# Designing a minibinder for the endoribonuclease Cas2

The target is the CRISPR-associated endoribonuclease Cas2 from Methanohalophilus sp. RSK. Cas2 proteins work with Cas1 to add new spacers to CRISPR arrays.

Target sequence: MPSKYIVVAYDIENDRTRLQIADILQYYGLMRIQYSVFAGEVPSNKINELSSLLFGNSLAESDTITIFPLCKECQDKVITSEPLPQEIKHLSL

Our starting design is a helical minibinder of 93 residues: GERRRREEEEEDERIVEFLREKHGLDEDDELIIRLLMRGIRRKLDNSGASDEAFDEYAEKHLKIAERMADENTRWFKEFLELFFEMERRRRSQ

Structure prediction before any mutation:
Amino acid sequence: MPSKYIVVAYDIENDRTRLQIADILQYYGLMRIQYSVFAGEVPSNKINELSSLLFGNSLAESDTITIFPLCKECQDKVITSEPLPQEIKHLSL
Amino acid sequence: GERRRREEEEEDERIVEFLREKHGLDEDDELIIRLLMRGIRRKLDNSGASDEAFDEYAEKHLKIAERMADENTRWFKEFLELFFEMERRRRSQ
């Protein structure tokens, strides 16, 4: 089955919403690589569903969600790269 | 209303076509950027983002894209630049 390697980075203020975003990403098989960054392969026919669930949350003005499509060769760079910039004011559980 | 929505879709498709021709995007790349344009725009509209919040949102996305960019993913930063420039123009009208 065709698949796409993606990185999802988010910065979500509300704790409940942030946990729900993480649960969605894990359900689709992505692995947490940083505090608010997940990465992995997602079946191509699941990309639309994933996006709809992520953006279907009640997002505050400051909340961000970004989906980065990457080539297969790029996945090693993501795993070994330095942490992405983000504000660490929220405790992750 | 309907005229504005149709114009947005046409402009979105022009961005997709430009990047496809310049960088040779695959179907999953094109789907992802279409979904991002719709999701980000809808999120910014629903939250009532101020000009300052819009600029912070755009800057955060571009910084993350810069850290992820290499030869194979430079087009994604270009996508974000085109998209946020287009959205900024709409806000100034």
């Amino acid at each position: 089955m065709p698949s796409k390697y993606i990185v999802v980075a988010y910065d979500i203020e509300n704790d409940r919403t942030r946990l729900q975003i993480a649960d969605i990403l894990q359900y689709y098989g992505l692995m947490r690589i940083q505090y608010s960054v997940f990465a992995g392969e997602v079946p191509s026919n699941k990309i639309n569903e994933l996006s709809s669930l992520l953006f279907g949350n009640s997002l505050a003005e400051s909340d961000t969600i970004t989906i980065f499509p990457l080539c297969k060769e790029c996945q090693d760079k993501v795993i070994t790269s330095e942490p992405l910039p983000q504000e660490i004011k929220h405790l992750s559980l | 209303g309907e005229r504005r929505r149709r114009e947005e879709e046409e402009e979105d498709e022009r961005i997709v076509e430009f990047l496809r021709e310049k960088h040779g995007l695959d179907e999953d790349d094109e789907l992802i950027i279409r979904l991002l344009m719709r999701g980000i725009r809808r999120k910014l509209d629903n939250s009532g983002a101020s000009d300052e919040a819009f600029d912070e949102y755009a800057e955060k996305h571009l910084k993350i894209a810069e850290r992820m960019a290499d030869e194979n993913t430079r087009w994604f930063k270009e996508f974000l630049e085109l998209f946020f420039e287009m959205e900024r123009r709409r806000r100034s009208q």

The site on the target includes a helical face from Ser44 to Gly56, a loop from Leu59 to Asp63, and a strand from Thr64 to Pro69. Neighbouring strands contribute Lys4 and Asp11.

All structures and binding outcomes here are computed rather than measured. Each variant is made from the current lead, initially the starting design, and compared with it.

## 1. Variant L35Q/G39S/K43L/A65K

In helix 2, binder Leu35 packs on target Ile47, Asn48 and Ser51, while binder Lys43 hydrogen-bonds to the backbone of target Ala60, Glu61 and Asp63. Binder Gly39 and Ala65 only graze target Phe55 and Phe68, respectively.

The complex bearing these edits is predicted to be far looser than with the current lead, and no reliable pose emerges. Leucine cannot make lysine's side-chain hydrogen bonds, a plausible cost, though any of the edits could contribute.

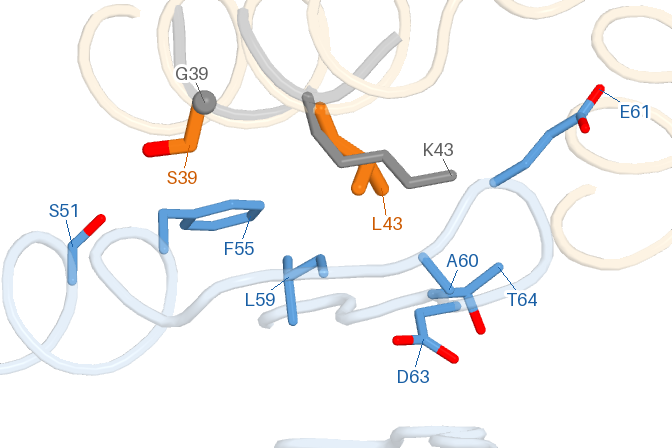
K43L and G39S overlaid on the lead's pose near target Phe55 and Glu61, with old side chains gray, new ones orange and target residues blue. In every panel, a dashed line is a polar contact in that particular model; the discussion ignores those that don't recur across predictions.

## 2. Variant D26R/L31A/L35M/G48A

Binder Asp26, in a loop, forms a salt bridge with target Lys4. Binder Leu31 and Leu35 both rest on target Ile47, and binder Gly48 has no steady contact.

With these edits included, the binder is expected to underperform the current lead badly. Its placement is uncertain. Arginine may repel target Lys4 and alanine may leave Ile47 less covered, but the effects cannot be separated.

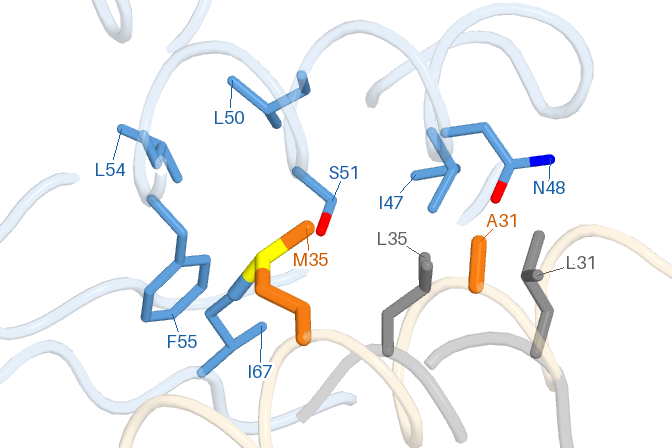
L35M and L31A beside target Ile47, Asn48 and Ser51.

## 3. Variant D28H/L31I

Early in helix 2, binder Asp28 hydrogen-bonds to target Ser44 and packs against Lys4 and Ile47. Binder Leu31 also touches that isoleucine.

This variant is modelled to engage the target much less strongly than the current lead, with no dependable pose. Histidine removes a negative charge near target Lys4, and isoleucine branches closer to the helix backbone; either could matter.

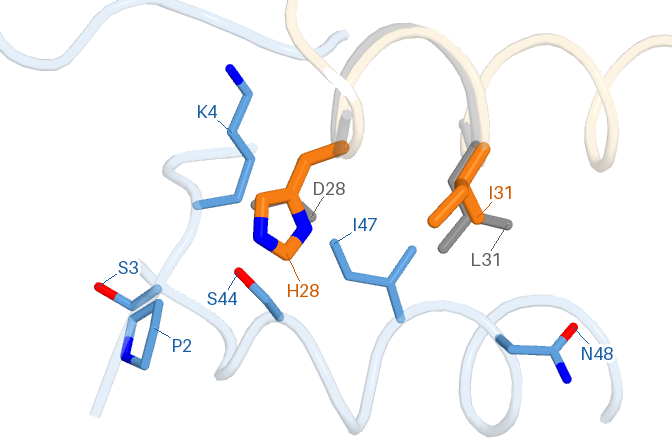
D28H and L31I overlaid on the lead's pose near target Lys4, Ser44 and Ile47.

## 4. Variant D29W/D70L/N72I/T73E

Binder Asp29 and Asp70 form salt bridges with target Lys4 and Lys77, respectively. In helix 4, binder Asn72 touches target Cys71, and binder Thr73 touches target Leu70.

Introduce these edits and the prediction is a steep decline in binding. There is no trustworthy complex to inspect. Losing the charge pairs is one possible cause, as is putting glutamate beside a hydrophobic leucine.

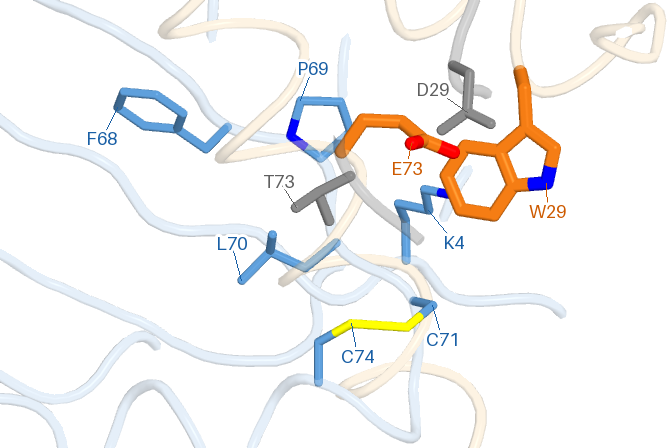
D29W and T73E overlaid on the lead's pose near target Lys4, Pro69 and Leu70.

## 5. Variant L35A

This edit shortens binder Leu35, which lies against Ile47, Asn48 and Ser51 on the target helix.

Given L35A, the variant is expected to roughly equal the current lead, and it is not kept. Binder Ala35 makes a backbone hydrogen bond to target Ser51. Binder Arg38 gains a hydrogen bond to target Asn48, while some packing elsewhere disappears. Leucine's bulk seems dispensable on this partly polar surface.

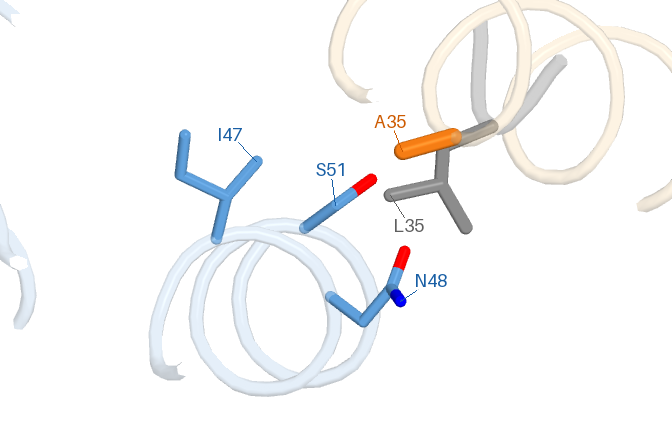
L35A facing target Ile47, Asn48 and Ser51.

## 6. Variant L35H/S50R

Binder Leu35 on the target helix changes again, now with binder Ser50, a loop residue whose backbone hydrogen-bonds to target Glu61.

Predicted binding for this pair is far worse than for the current lead. Binder His35 hydrogen-bonds to target Asn48 but leaves Ile47. Binder Arg50 finds no steady partner, and binder Lys43 stops packing on target Glu61. A weakened hold on the target loop may outweigh the new bond.

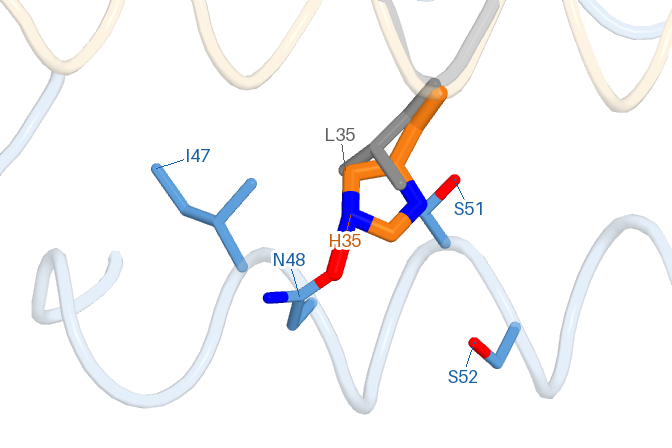
L35H beside target Ile47, Asn48, Ser51 and Ser52.

## 7. Variant D28W/K60Q

Binder Asp28 sits between target Lys4 and Ser44. In helix 3, binder Lys60 forms a salt bridge with target Asp11 and packs on Thr64.

The resulting complex is likely much looser than with the current lead, and its geometry is unresolved. Each edit removes a charge that complements the target, and tryptophan may also crowd its neighbours.

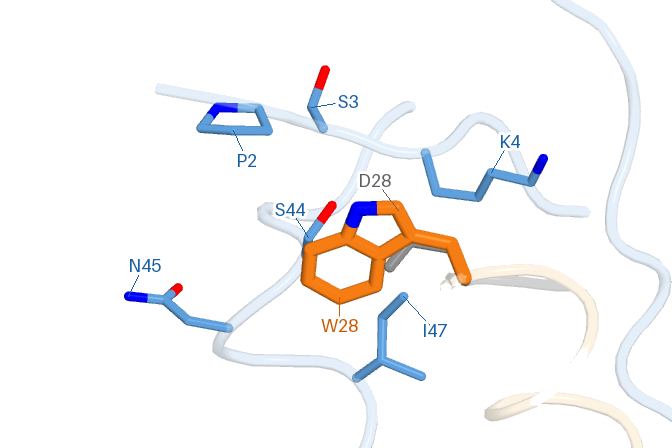
D28W overlaid on the lead's pose near target Lys4, Ser44 and Ile47.

## 8. Variant L36F/K43L/K60T/R67V

Binder Leu36 packs on target Phe55 and Ile67. Binder Lys43 and Lys60 reach the target loop and Asp11, respectively. Binder Arg67 hydrogen-bonds to the backbone of target Pro83 and touches Pro85.

Carrying these edits, the binder is predicted to trail the current lead by a wide margin, without a credible pose. Both lysines have also been replaced in earlier poor variants, which suggests they matter without isolating either.

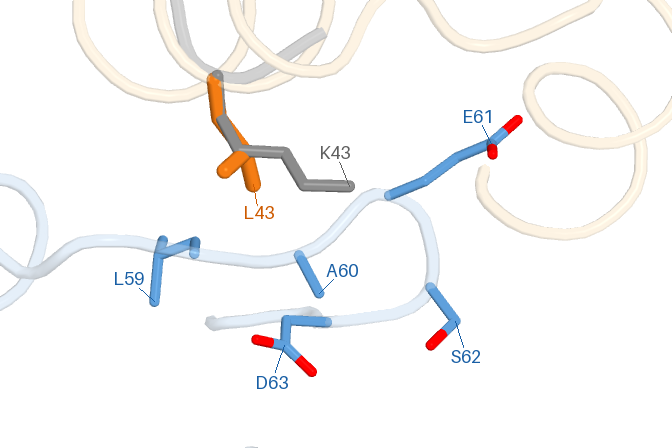
K43L overlaid on the lead's pose beside the target loop from Leu59 to Asp63.

## 9. Variant S47I

Binder Ser47 lies in the loop after helix 2, against target Glu61.

The S47I variant is computed to engage the target far more weakly than the current lead. Isoleucine still touches target Glu61, but binder Ile40 loses target Phe55, and binder Arg67 loses its bond to target Pro83. These changes do not clearly explain so large a drop; perhaps the binder loop accommodates a branched hydrophobic residue poorly.

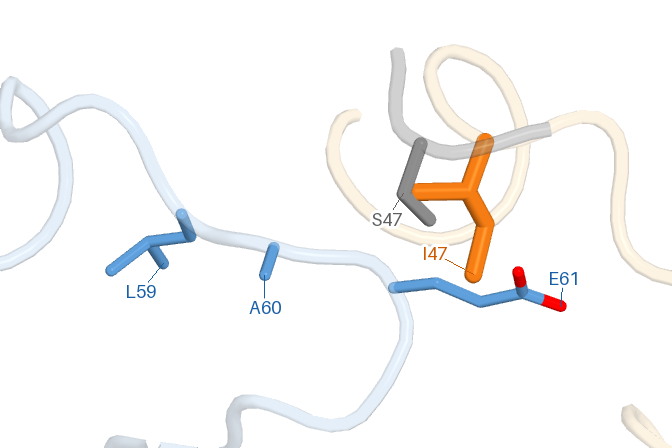
S47I next to target Leu59, Ala60 and Glu61.

## 10. Variant I32M/K60E

Binder Ile32, in helix 2, fits against a hydrophobic patch of target Ile47, Ile67 and Pro69. Binder Lys60 pairs with target Asp11.

Make both edits and a large decline in binding is predicted, with no settled pose. Glutamate would put like charges together at target Asp11, and the longer methionine may fit the patch poorly.

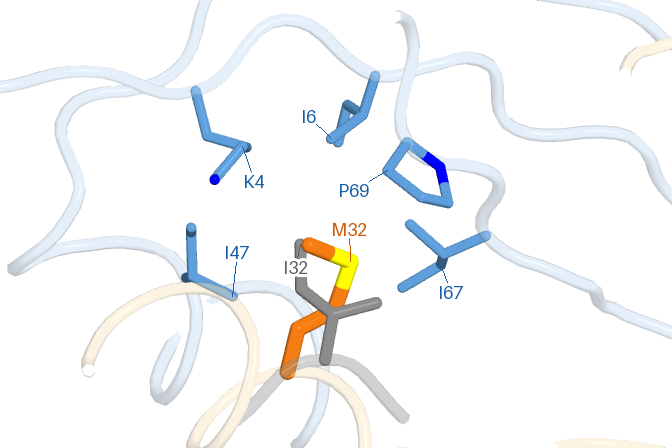
I32M near target Ile47, Ile67 and Pro69.

## 11. Variant R67F

Binder Arg67, late in helix 3, bonds to the backbone of target Pro83 and leans on Pro85.

Given R67F, the variant should about match the current lead in predicted binding, so the lead stays. The ring packs along target Glu82 through Pro85, and binder Ile64 picks up target Ala9. Added packing may offset the lost hydrogen bond, or this position may simply contribute little.

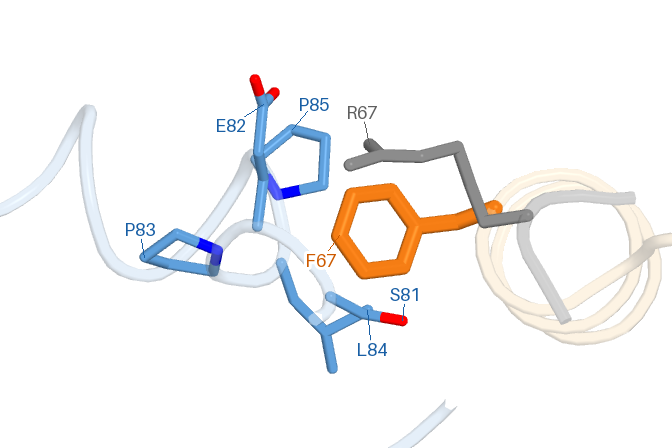
R67F alongside target Glu82, Pro83, Leu84 and Pro85.

## 12. Variant F76Y

Binder Phe76, in helix 4, packs on Thr66, Phe68 and Pro69 of the target strand.

Computed binding for F76Y is far worse than for the current lead, and the binder cannot be placed reliably. Tyrosine adds only a hydroxyl group. The likely explanation is that this group lacks room or a hydrogen-bond partner in a largely nonpolar contact.

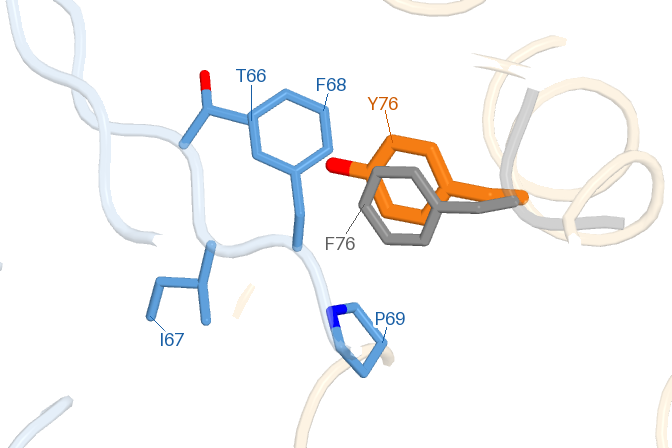
F76Y by target Thr66, Ile67, Phe68 and Pro69.

## 13. Variant L36Q/R67A

Binder Leu36 makes hydrophobic contact with target Phe55 and Ile67, and binder Arg67 reaches target Pro83 and Pro85.

The complex bearing L36Q/R67A is predicted to be tighter, and this variant becomes the current lead. Binder Gln36 hydrogen-bonds to the backbone of target Ile65 and Ile67 and packs on Thr66 and Ile67. Binder Ala67 keeps only the Pro85 contact, and binder Ile40 leaves target Phe55.

A glutamine amide can both donate and accept hydrogen bonds, which suits an exposed strand edge. That may explain the gain, although neither edit is tested alone.

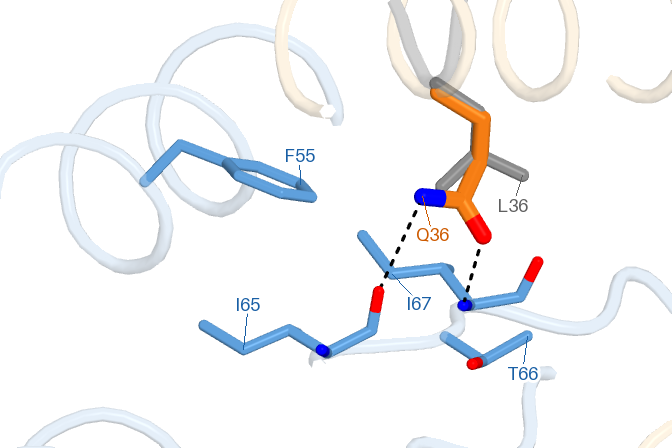
L36Q beside target Phe55, Ile65, Thr66 and Ile67.

## 14. Variant A49M

Binder Ala49, in the loop between helices 2 and 3, only brushes target Glu61.

With A49M included, the binder is expected to outbind the current lead, and the edit is carried forward. Methionine packs on target Glu61. Binder Tyr57 gains packing on target Ser62 and Asp63, plus a hydrogen bond to the Asp63 backbone. Meanwhile, binder Ala53 leaves target Glu61, and binder His61 loses its bond to target Thr66.

The flexible methionine probably covers the nonpolar stem of the glutamate and helps seat the binder against this loop.

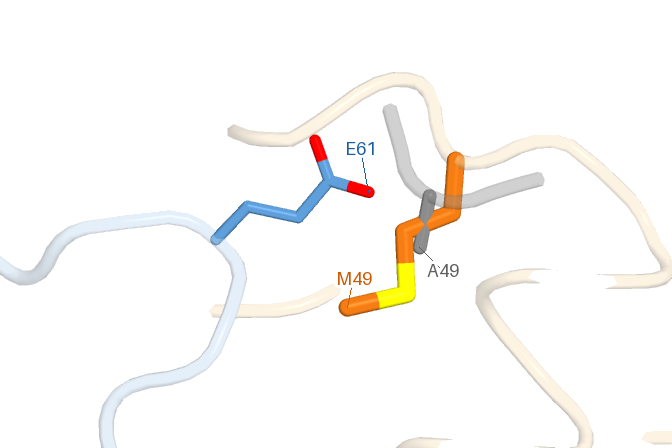
A49M next to target Glu61.

## 15. Variant T73L

Binder Thr73, in helix 4, rests on target Leu70.

The T73L variant is modelled to engage the target about as strongly as the current lead and is set aside. Leucine touches the same residue and gains no others, so extra hydrophobic bulk apparently offers little here.

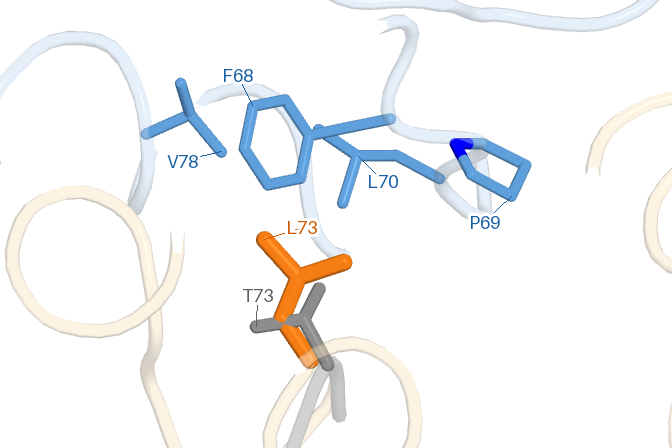
T73L near target Phe68, Pro69, Leu70 and Val78.

## 16. Variant I32M/T73S

Binder Ile32 occupies the patch formed by target Ile47, Ile67 and Pro69, while binder Thr73 touches target Leu70.

Introduce this pair and predicted binding falls sharply, leaving no convincing pose. Both variants containing I32M fare badly, and position 73 tolerates at least one substitution. Suspicion therefore falls on methionine, though it is never tested alone.

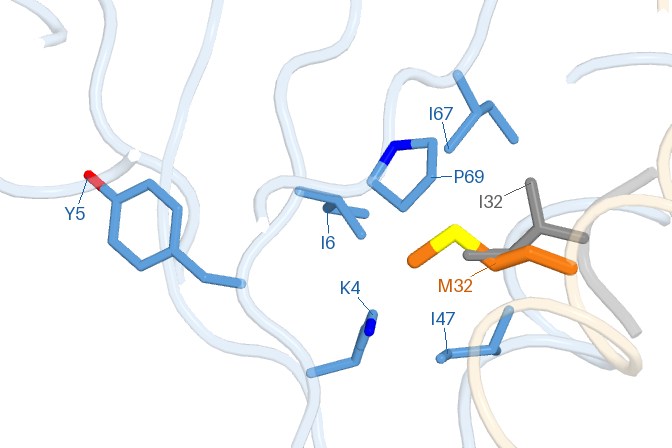
I32M near target Ile6, Ile47, Ile67 and Pro69.

## 17. Variant I32V/L35A/H61Y/D70G

Binder Ile32 and Leu35 share target Ile47, with Ile32 also reaching target Ile67 and Pro69. Binder His61, in helix 3, now touches only target Thr64, and binder Asp70 no longer has a steady partner.

Given these edits, the variant is expected to surpass the current lead, and it takes its place. Binder Val32 keeps isoleucine's contacts, and Ala35 again bonds through its backbone to target Ser51. Binder Tyr61 packs along target Thr64 to Thr66 and hydrogen-bonds to the Ile65 backbone. Binder Gly70 makes no steady contact, while binder Met68 and Thr73 lose target Leu84 and Leu70, respectively.

Tyrosine's fuller contact with the strand is a plausible source of the gain, but no variant isolates it.

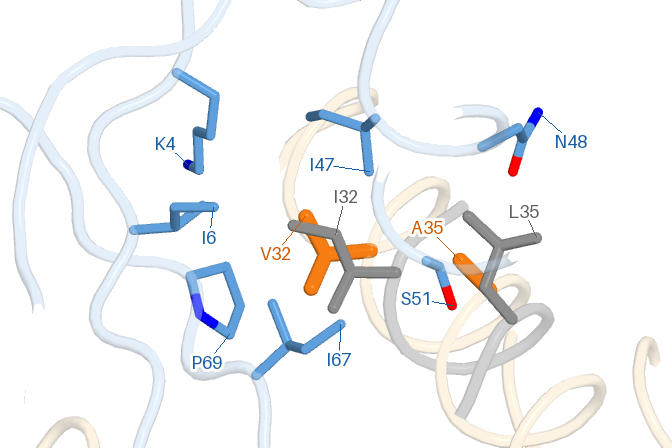
I32V and L35A beside target Ile47, Ser51, Ile67 and Pro69.

## 18. Variant Q36H/R42Y/Y61L/A65I

Binder Gln36 and Tyr61 both hydrogen-bond to the target strand's backbone. Binder Arg42 lies loosely near target Ser52, Phe55 and Gly56, and binder Ala65 grazes target Phe68.

Predicted binding is far worse than for the current lead, with no reliable pose. Leucine lacks tyrosine's hydroxyl, and histidine may not reproduce glutamine's bonding geometry. The added bulk at binder positions 42 and 65 could also contribute.

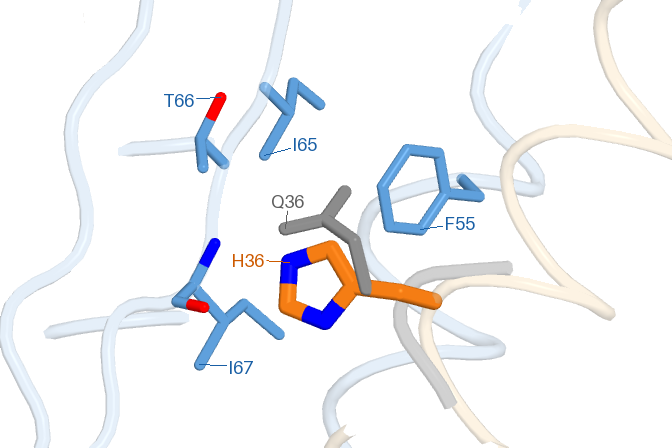
Q36H near target Phe55, Ile65, Thr66 and Ile67.

## What this target wants from a binder

Variant 17 is the best design overall, combining I32V/L35A/L36Q/A49M/H61Y/R67A/D70G. Its modelled interface is confident, and its predicted binding is far better than that of the starting design.

Final sequence: GERRRREEEEEDERIVEFLREKHGLDEDDELVIRAQMRGIRRKLDNSGMSDEAFDEYAEKYLKIAEAMAGENTRWFKEFLELFFEMERRRRSQ

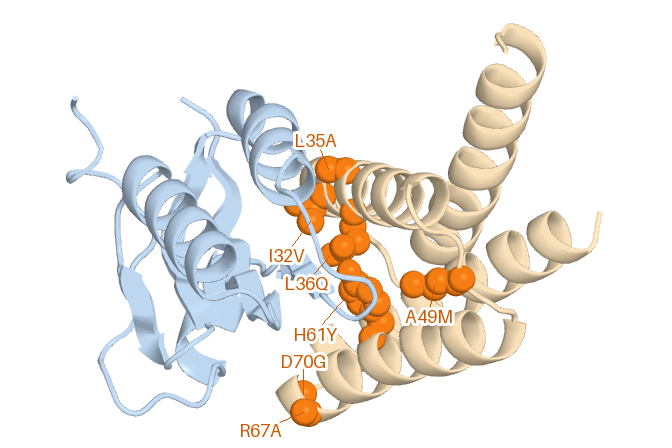
The whole final complex, with the target pale blue, the binder pale orange and side chains that differ from the start as orange spheres.

The predictions favor a binder that hydrogen-bonds to the target's exposed backbone. Binder Gln36 and Tyr61 do this along the strand at target Ile65 and Ile67, and binder Lys43 and Tyr57 do it at the loop. There, the predictions also favor methionine at binder position 49, against target Glu61.

Nonpolar contacts appear to need a close fit: valine or isoleucine at binder position 32 for target Ile47, Ile67 and Pro69, and phenylalanine at binder position 76 for target Phe68 and its neighbours. Complementary charges flank this core, with binder Asp26, Asp28 and Asp29 near target Lys4, and binder Lys60 at target Asp11. Binder positions 35, 67 and 73 each tolerate some change in size.

The clearest edits to avoid are F76Y and S47I, each predicted to be very costly by itself. The predictions also argue against methionine at binder position 32 and against removing the acidic cluster, Lys43 or Lys60, although that evidence comes only from combined edits.